Side-chain changes in a minibinder against a tetratricopeptide repeat protein

A phenylalanine ring stood out from one of the helices of the target, a tetratricopeptide repeat protein from Planctomycetaceae. Around it lay a largely helical site that mixed small hydrophobic side chains with polar and charged ones. The binder was a helical miniprotein of 75 residues.

Target sequence: MAAEDQIYDEALKLKEAGDIEAAVAKWFEGIELNPNHAITHSALAVHLHRLGRKEEAVKHAKRVTEIEPNDAFSFTQLSVICQRCGLIPEAEEAMARAHMISGHRH

Starting binder sequence: SRLRELRDELNKILDGFEKIGFDNVFAIAGRIKRSGGKTKEAKKDARKLKKAKKAINRLSKELTKVQKEIKKAAQ

Backbone model:
Amino acid sequence: MAAEDQIYDEALKLKEAGDIEAAVAKWFEGIELNPNHAITHSALAVHLHRLGRKEEAVKHAKRVTEIEPNDAFSFTQLSVICQRCGLIPEAEEAMARAHMISGHRH
Amino acid sequence: SRLRELRDELNKILDGFEKIGFDNVFAIAGRIKRSGGKTKEAKKDARKLKKAKKAINRLSKELTKVQKEIKKAAQ
């Protein structure tokens, strides 16, 4: 198991114990070790938004789409985060990209 | 109002995505990859992943529909 995967699992345990701030700090340690760890960026997008750090949440969701540009769910997550943050044109753009990758047509 | 009702429905859809958890989806996929995909645990995870992806796709369709209705109602 790669070290960044172990750090991710440790952070997940902190989150499950209710310490979201500590979980986020631990996920940042994982990004320092591997800046391209998509799972950790996805977790940061979710949990930074929970903490009210909306601009950071969007940045991490965007990073997942850059690491996994052919995974429709990376763009679906970005769309949902943008929707939560009131960034509607950005949310629509991301959802349209998710549909193109998955082969869904309007 | 109709617009308020549609925005309440939008928020319920967004809450549905949060219950599934995109980080959980990516983590399950990572576990399958690390195991090589052939263990009983990996096959169980593969079924969980398929179910979660199906739910995300359903919520995505609902989100698109409700957002169109919000734009229409706001005109």

The structures and binding effects described here were computed predictions, plausible but never measured.

In the starting model, the binder's first helix ran past target Val80, Gln83 and Arg84. Its second helix reached from target Val80 across Ser42 and Ile39 to Tyr8 and Asp5, and its third passed target Phe73, Met95 and Glu92. Each step changed one or two binder residues and was compared with the baseline, the best design up to that point.

Step 1. Ile56→Phe was computed to be strongly unfavorable. Binder Ile56, in the third helix, had rested against target Phe73. The new ring also touched Phe73, but neighboring binder Asn57 no longer did. Two aromatic rings can pair well, yet here the larger side chain probably disturbed an already close fit.

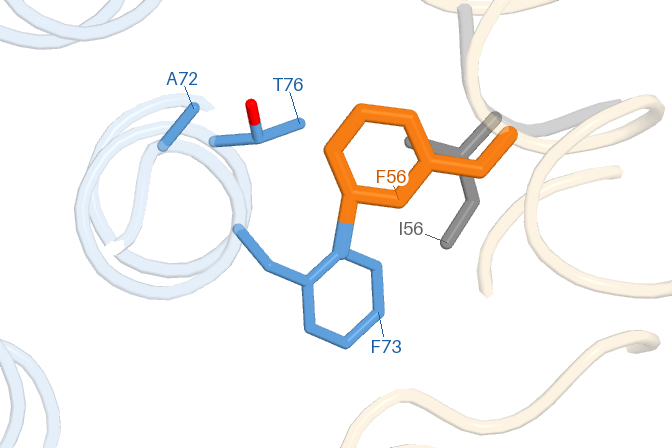
Ile56→Phe beside target Ala72, Phe73 and Thr76, with the old side chain in gray, the new one in orange and target residues in blue. Dashes in these pictures mark polar contacts in a single prediction; the text follows the consensus of the predictions, so the two can differ.

Step 2. With Leu14→Val + Asp15→Glu, the modelled interface deteriorated sharply. In the first helix, Leu14 had lain against target Gln83 and Arg84 and made a backbone hydrogen bond to the arginine. The shorter valine kept only the packing with Arg84. Glu15 preserved the charge of Asp15 but lost its salt bridge to that residue. Either change could have been responsible, and a new hydrogen bond from binder Thr64 to target His99 did not compensate.

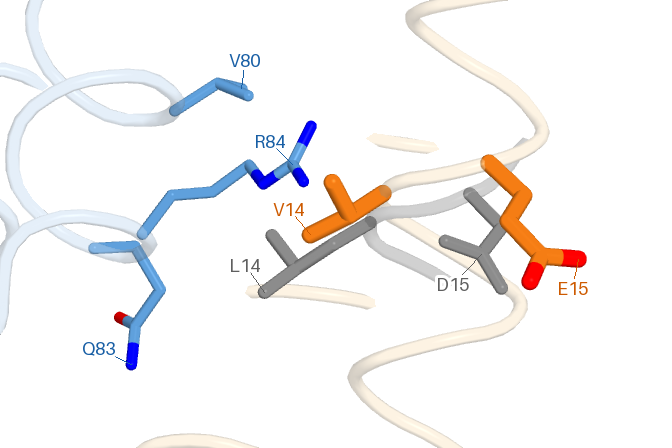
Leu14→Val + Asp15→Glu, shown with target Val80, Gln83 and Arg84.

Step 3. Asp15→Gly + Ile56→Phe underperformed in silico. Glycine gave up the salt bridge to target Arg84, and the backbone bond from binder Leu14 disappeared too. Phe56 again cost binder Asn57 its contact with target Phe73. The setback was nevertheless milder than with Phe56 alone, perhaps because binder Asn11 and Thr64 found hydrogen bonds to target Arg84 and His99, respectively.

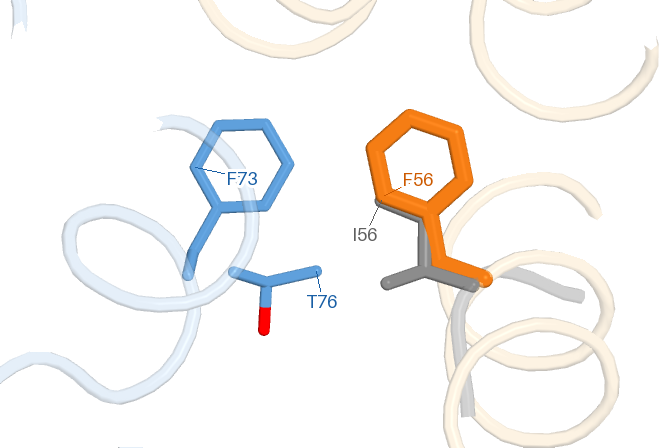
Ile56→Phe, shown with target Phe73 and Thr76.

Step 4. Lys53→Arg was computed to be about neutral, and the baseline stood. Both side chains lay against target Phe73 from the third helix. Each offered a long aliphatic stem ending in a positive charge, so they could plausibly serve the ring in the same way.

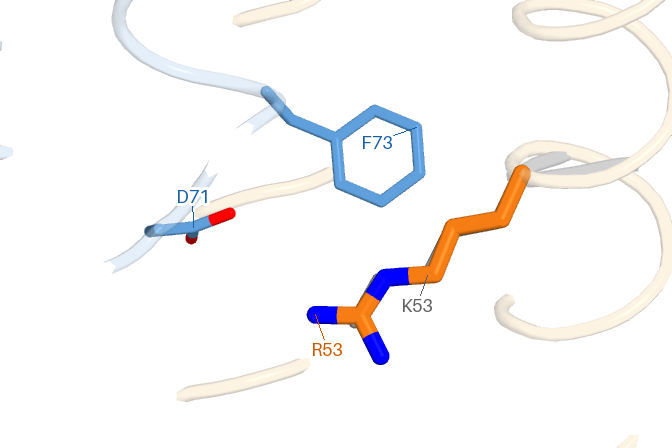
Lys53→Arg near target Asp71 and Phe73.

Step 5. Ala27→Ile underperformed by a wide margin in silico. The alanine, in the second helix, had sat against target Tyr8. Isoleucine reached target Ile39 as well, but binder Phe26 lost touch with target Phe73. The branched side chain may have wedged the helix away from the surface, trading a useful contact for a poorer one.

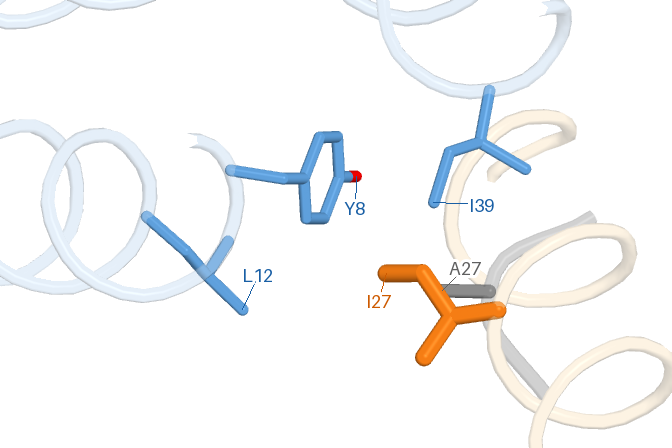
Ala27→Ile among target Tyr8, Leu12 and Ile39.

Step 6. Lys53→Ala + Gln67→Lys made the modelled interface deteriorate greatly. Farther along the third helix, Lys67 settled against target Gln83 and Glu92, which the glutamine had only grazed, but formed no salt bridge. Ala53 still touched target Phe73, while binder Asn57 ceased to. Poorer coverage of the ring was a possible cause, although the two changes could not be separated.

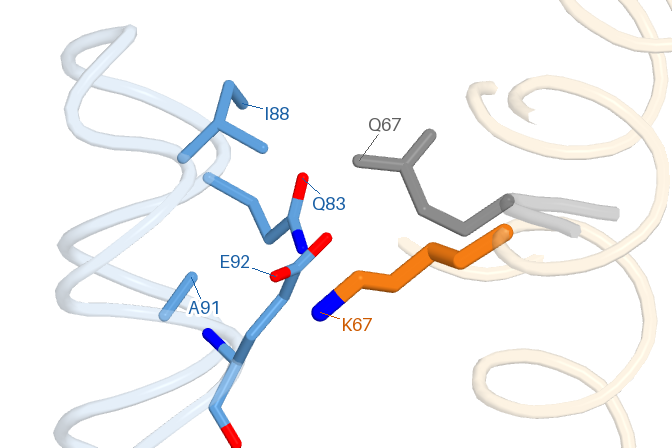
Gln67→Lys with target Gln83, Ile88, Ala91 and Glu92.

Step 7. Gly30→Lys + Gln67→His was computed to be unfavorable. Gly30, in the second helix, had lacked a consistent partner, whereas the lysine formed a salt bridge with target Asp5 and a hydrogen bond with target His37. His67 hydrogen-bonded to target Gln83 and Glu92 and leaned on Met95, which binder Ser60 no longer touched. These mostly added contacts did not explain the result, though exposed polar pairs often gain little over their interactions with water.

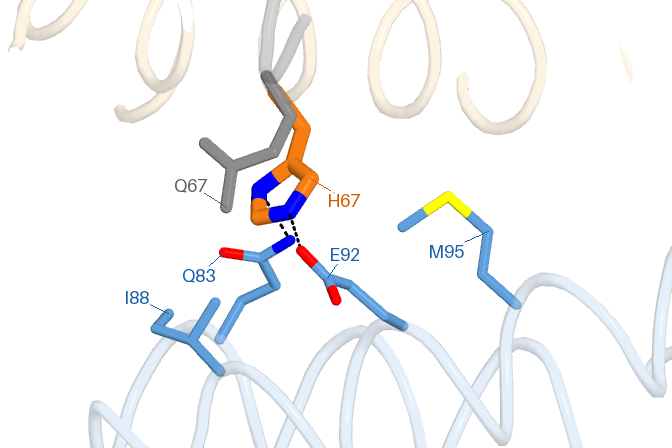
Gln67→His with target Gln83, Ile88, Glu92 and Met95.

Step 8. Ile56→His caused a large deterioration of the modelled interface. Histidine stayed against target Phe73, but binder Asn57 lost that ring and binder Ser60 lost target Met95. Since a polar ring and a nonpolar ring had both fared badly here, shape seemed a likelier problem than polarity.

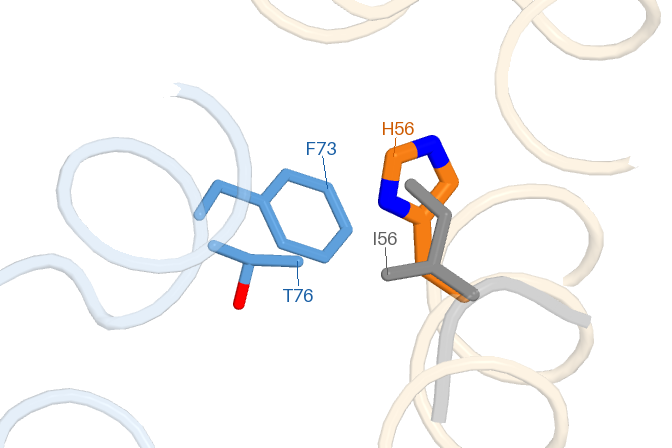
Ile56→His beside target Phe73 and Thr76.

Step 9. Leu14→Asp + Phe22→Thr fell far short, underperforming the baseline in silico. Asp14 formed a salt bridge with target Arg84, but binder Asp15 lost its own, and the contact with target Gln83 vanished. Phe22, in the second helix, had covered target Thr76, Gln77 and Val80. Threonine hydrogen-bonded to Gln77 and touched target Phe73 while leaving Thr76 and Val80. Both changes exchanged hydrophobic surface for polar groups, which probably contributed to the loss.

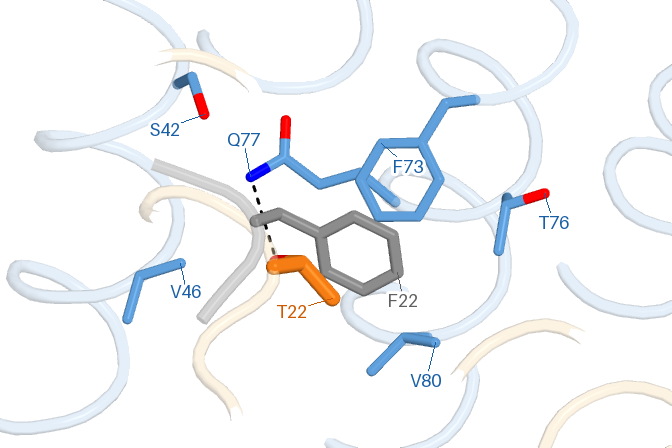
Phe22→Thr with target Ser42, Val46, Phe73, Thr76, Gln77 and Val80.

Step 10. For Phe26→His + Asn57→Lys, the computed effect was unfavorable. Binder Phe26 had filled the space among target Ile39, Ser42, Val64, Phe73 and Ser74. The smaller, more polar histidine hydrogen-bonded to Ser42 and stayed with Ile39, but withdrew from the rest. Lys57 found no lasting partner where asparagine had met Phe73. Each change thus uncovered part of the ring, and either could have mattered.

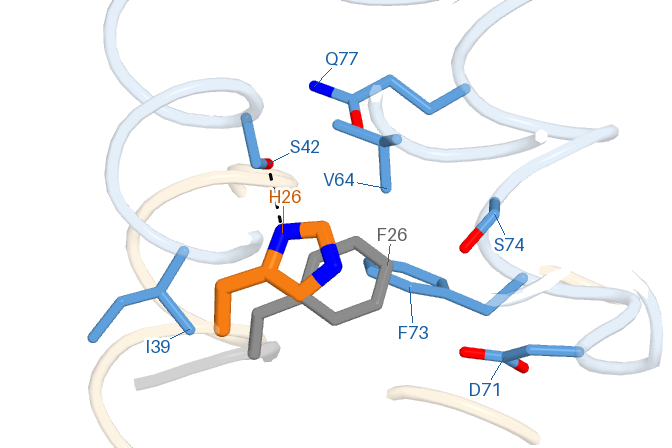
Phe26→His with target Ile39, Ser42, Val64, Asp71, Phe73, Ser74 and Gln77.

Step 11. Phe22→Tyr was computed to be highly unfavorable. Tyrosine kept target Gln77 and Val80 but lost Thr76, and binder Asn57 came away from target Phe73. The added hydroxyl found no hydrogen bond on the target, suggesting that it took up room in a confined spot and offered nothing in return.

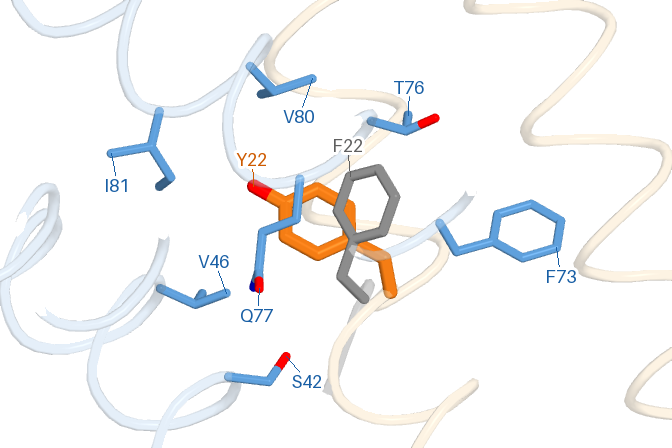
Phe22→Tyr with target Ser42, Val46, Phe73, Thr76, Gln77, Val80 and Ile81.

Step 12. Glu18→Lys left the modelled interface about as good as before and was not adopted. The charge reversal in the first helix broke the salt bridge to target Arg84, which the lysine only brushed, and binder Asp15 lost its bridge as well. Binder Lys71 gained some packing against target Glu92. Apparently the ion pairs with Arg84 contributed little net benefit in this design.

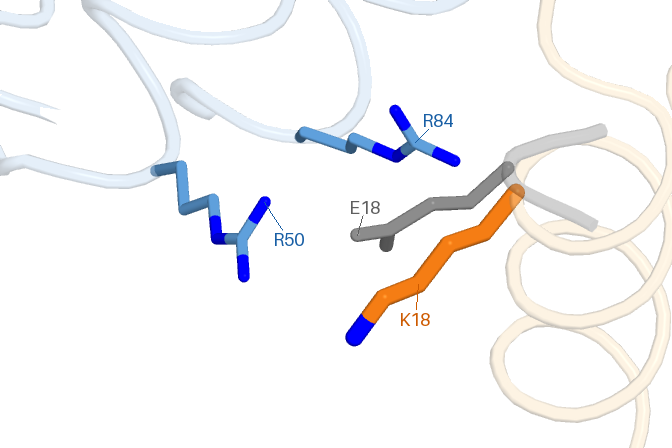
Glu18→Lys near target Arg50 and Arg84.

Step 13. Phe22→Ile + Gly30→Asn outperformed the baseline in silico and replaced it. Ile22 kept target Thr76 and Gln77 but released Val80. Asn30 lay against target Ile39, which glycine had not, while binder Phe26 shifted from Ile39 toward target Asp71. Binder Arg34 gained a salt bridge to target Asp9, and binder Thr64 a hydrogen bond to target His99. A compact hydrophobic residue at 22 may have let the helix seat better, or asparagine may have filled a gap. Neither change was tested alone.

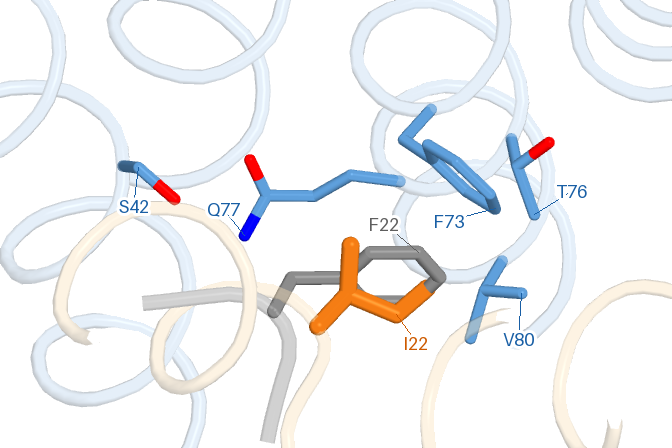
Phe22→Ile with target Ser42, Phe73, Thr76, Gln77 and Val80.

Step 14. With Phe17→Ile, the modelled interface improved, and this design became the baseline. Phe17 had touched target Thr76 and Val80, whereas isoleucine kept only Val80. Binder Leu14 now reached Val80 too, though it lost its backbone bond to target Arg84. Binder Glu18 gained packing with that arginine, and binder Asn11 hydrogen-bonded to it. The smaller side chain presumably allowed the first helix to settle closer.

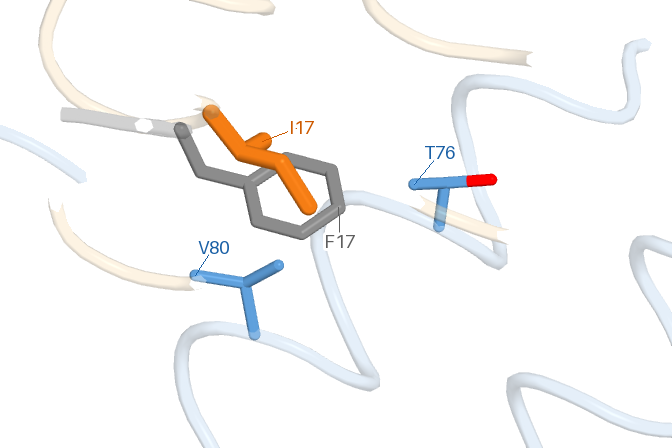
Phe17→Ile beside target Thr76 and Val80.

Step 15. Lys61→Arg + Lys71→Arg performed on a par with the baseline in silico and was set aside. Binder position 61 only skimmed target His99 with either side chain. Arg71 kept the salt bridge to target Glu92, though not the lysine's packing against it. A positive charge in either form appeared adequate at this end of the third helix.

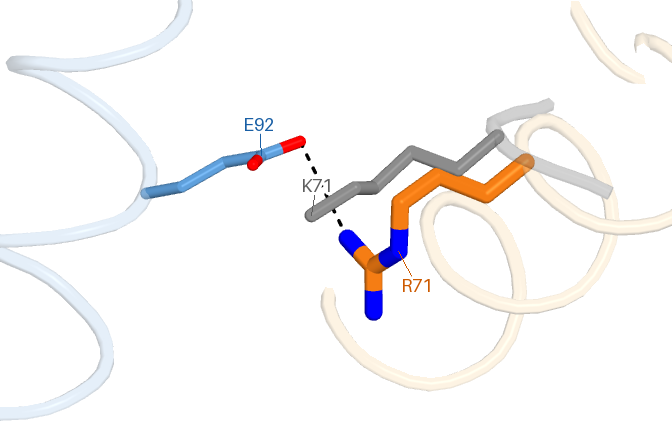
Lys71→Arg opposite target Glu92.

Step 16. Under Glu18→Lys + Lys53→Glu, the modelled interface deteriorated severely. Lys18 gave up the glutamate's packing against target Val80 and Arg84 along with its salt bridge, and binder Asn11 lost its hydrogen bond. Glu53 still touched target Phe73 but put a negative charge near the ring and target Asp71. The tolerance of Lys18 in step 12 cast suspicion on Glu53. However, Glu18 was more closely engaged in this baseline, so the blame remained uncertain.

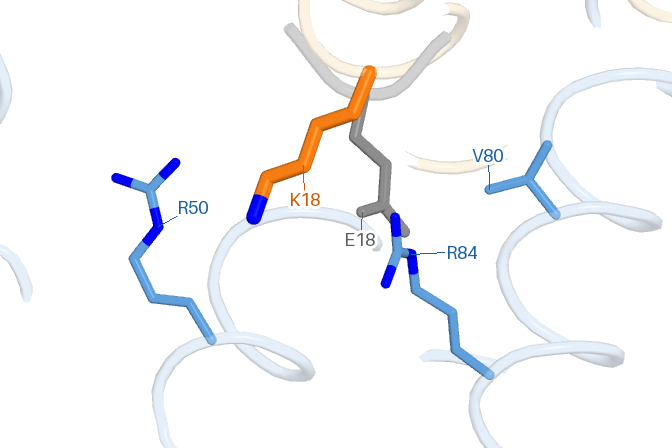
Glu18→Lys with target Arg50, Val80 and Arg84.

Step 17. Leu10→Arg was computed to make no appreciable difference, so leucine stayed. It had rested on target Gln83, whereas arginine made only glancing contact with Gln83 and Ile88, and the hydrogen bond from binder Asn11 to target Arg84 lapsed. These interactions at the edge of the site seemed dispensable.

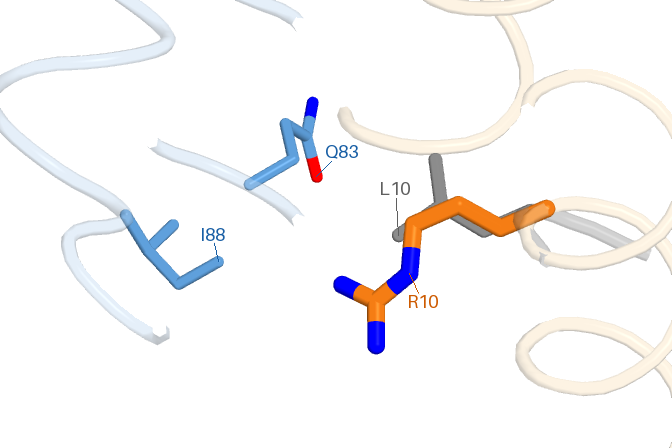
Leu10→Arg near target Gln83 and Ile88.

Step 18. Lys61→Arg, on its own, left the modelled interface essentially level and was not retained. As in step 15, both side chains hardly reached target His99, consistent with a peripheral position.

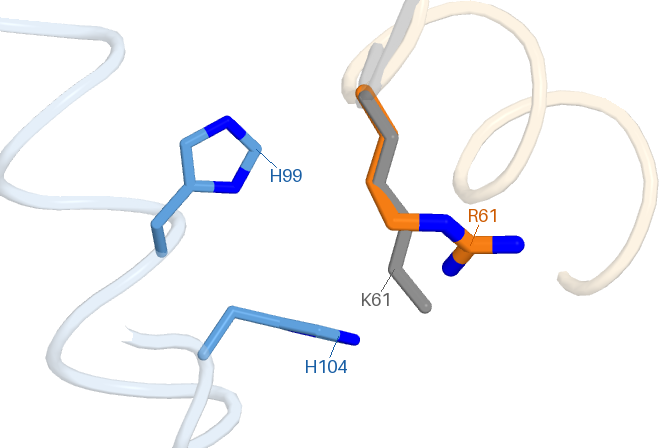
Lys61→Arg near target His99 and His104.

The best design was that of step 14, carrying Phe17→Ile + Phe22→Ile + Gly30→Asn. It greatly outperformed the starting binder in silico, and its interface was predicted with confidence.

Final binder sequence: SRLRELRDELNKILDGIEKIGIDNVFAIANRIKRSGGKTKEAKKDARKLKKAKKAINRLSKELTKVQKEIKKAAQ

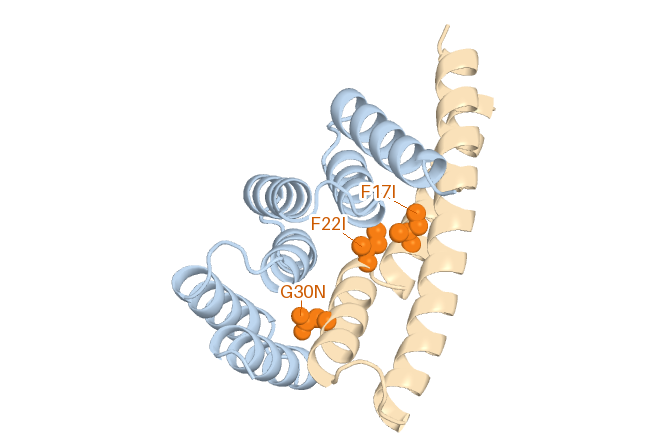
The whole final complex, with the target in pale blue, the binder in pale orange and the side chains that differ from the start as orange spheres.

Taken together, the predictions favored a close enclosure of target Phe73 by binder Ile22, Phe26, Lys53, Ile56 and Asn57. They preferred isoleucine to either ring tried at 56 and accepted lysine or arginine at 53. Designs with histidine at 26, alanine or glutamate at 53, or lysine at 57 fared worse, though each carried a second change.

Along target Thr76, Gln77 and Val80, the predictions favored medium-sized aliphatic side chains: Leu14, Ile17 and Ile22 in the binder, the last gained together with Asn30 against target Ile39. Opposite target Tyr8, they preferred a small residue, Ala27. Polar contacts bordered this core, with binder Asn11, Asp15 and Glu18 at target Arg84, binder Arg34 at target Asp9, binder Gln67 and Lys71 at target Glu92, and binder Thr64 at target His99. Arginine was tolerated at binder positions 10, 61 and 71. What the predictions argued against was extra bulk at binder positions 22, 27 and 56 and, less certainly, giving up hydrophobic packing for a new hydrogen bond or salt bridge.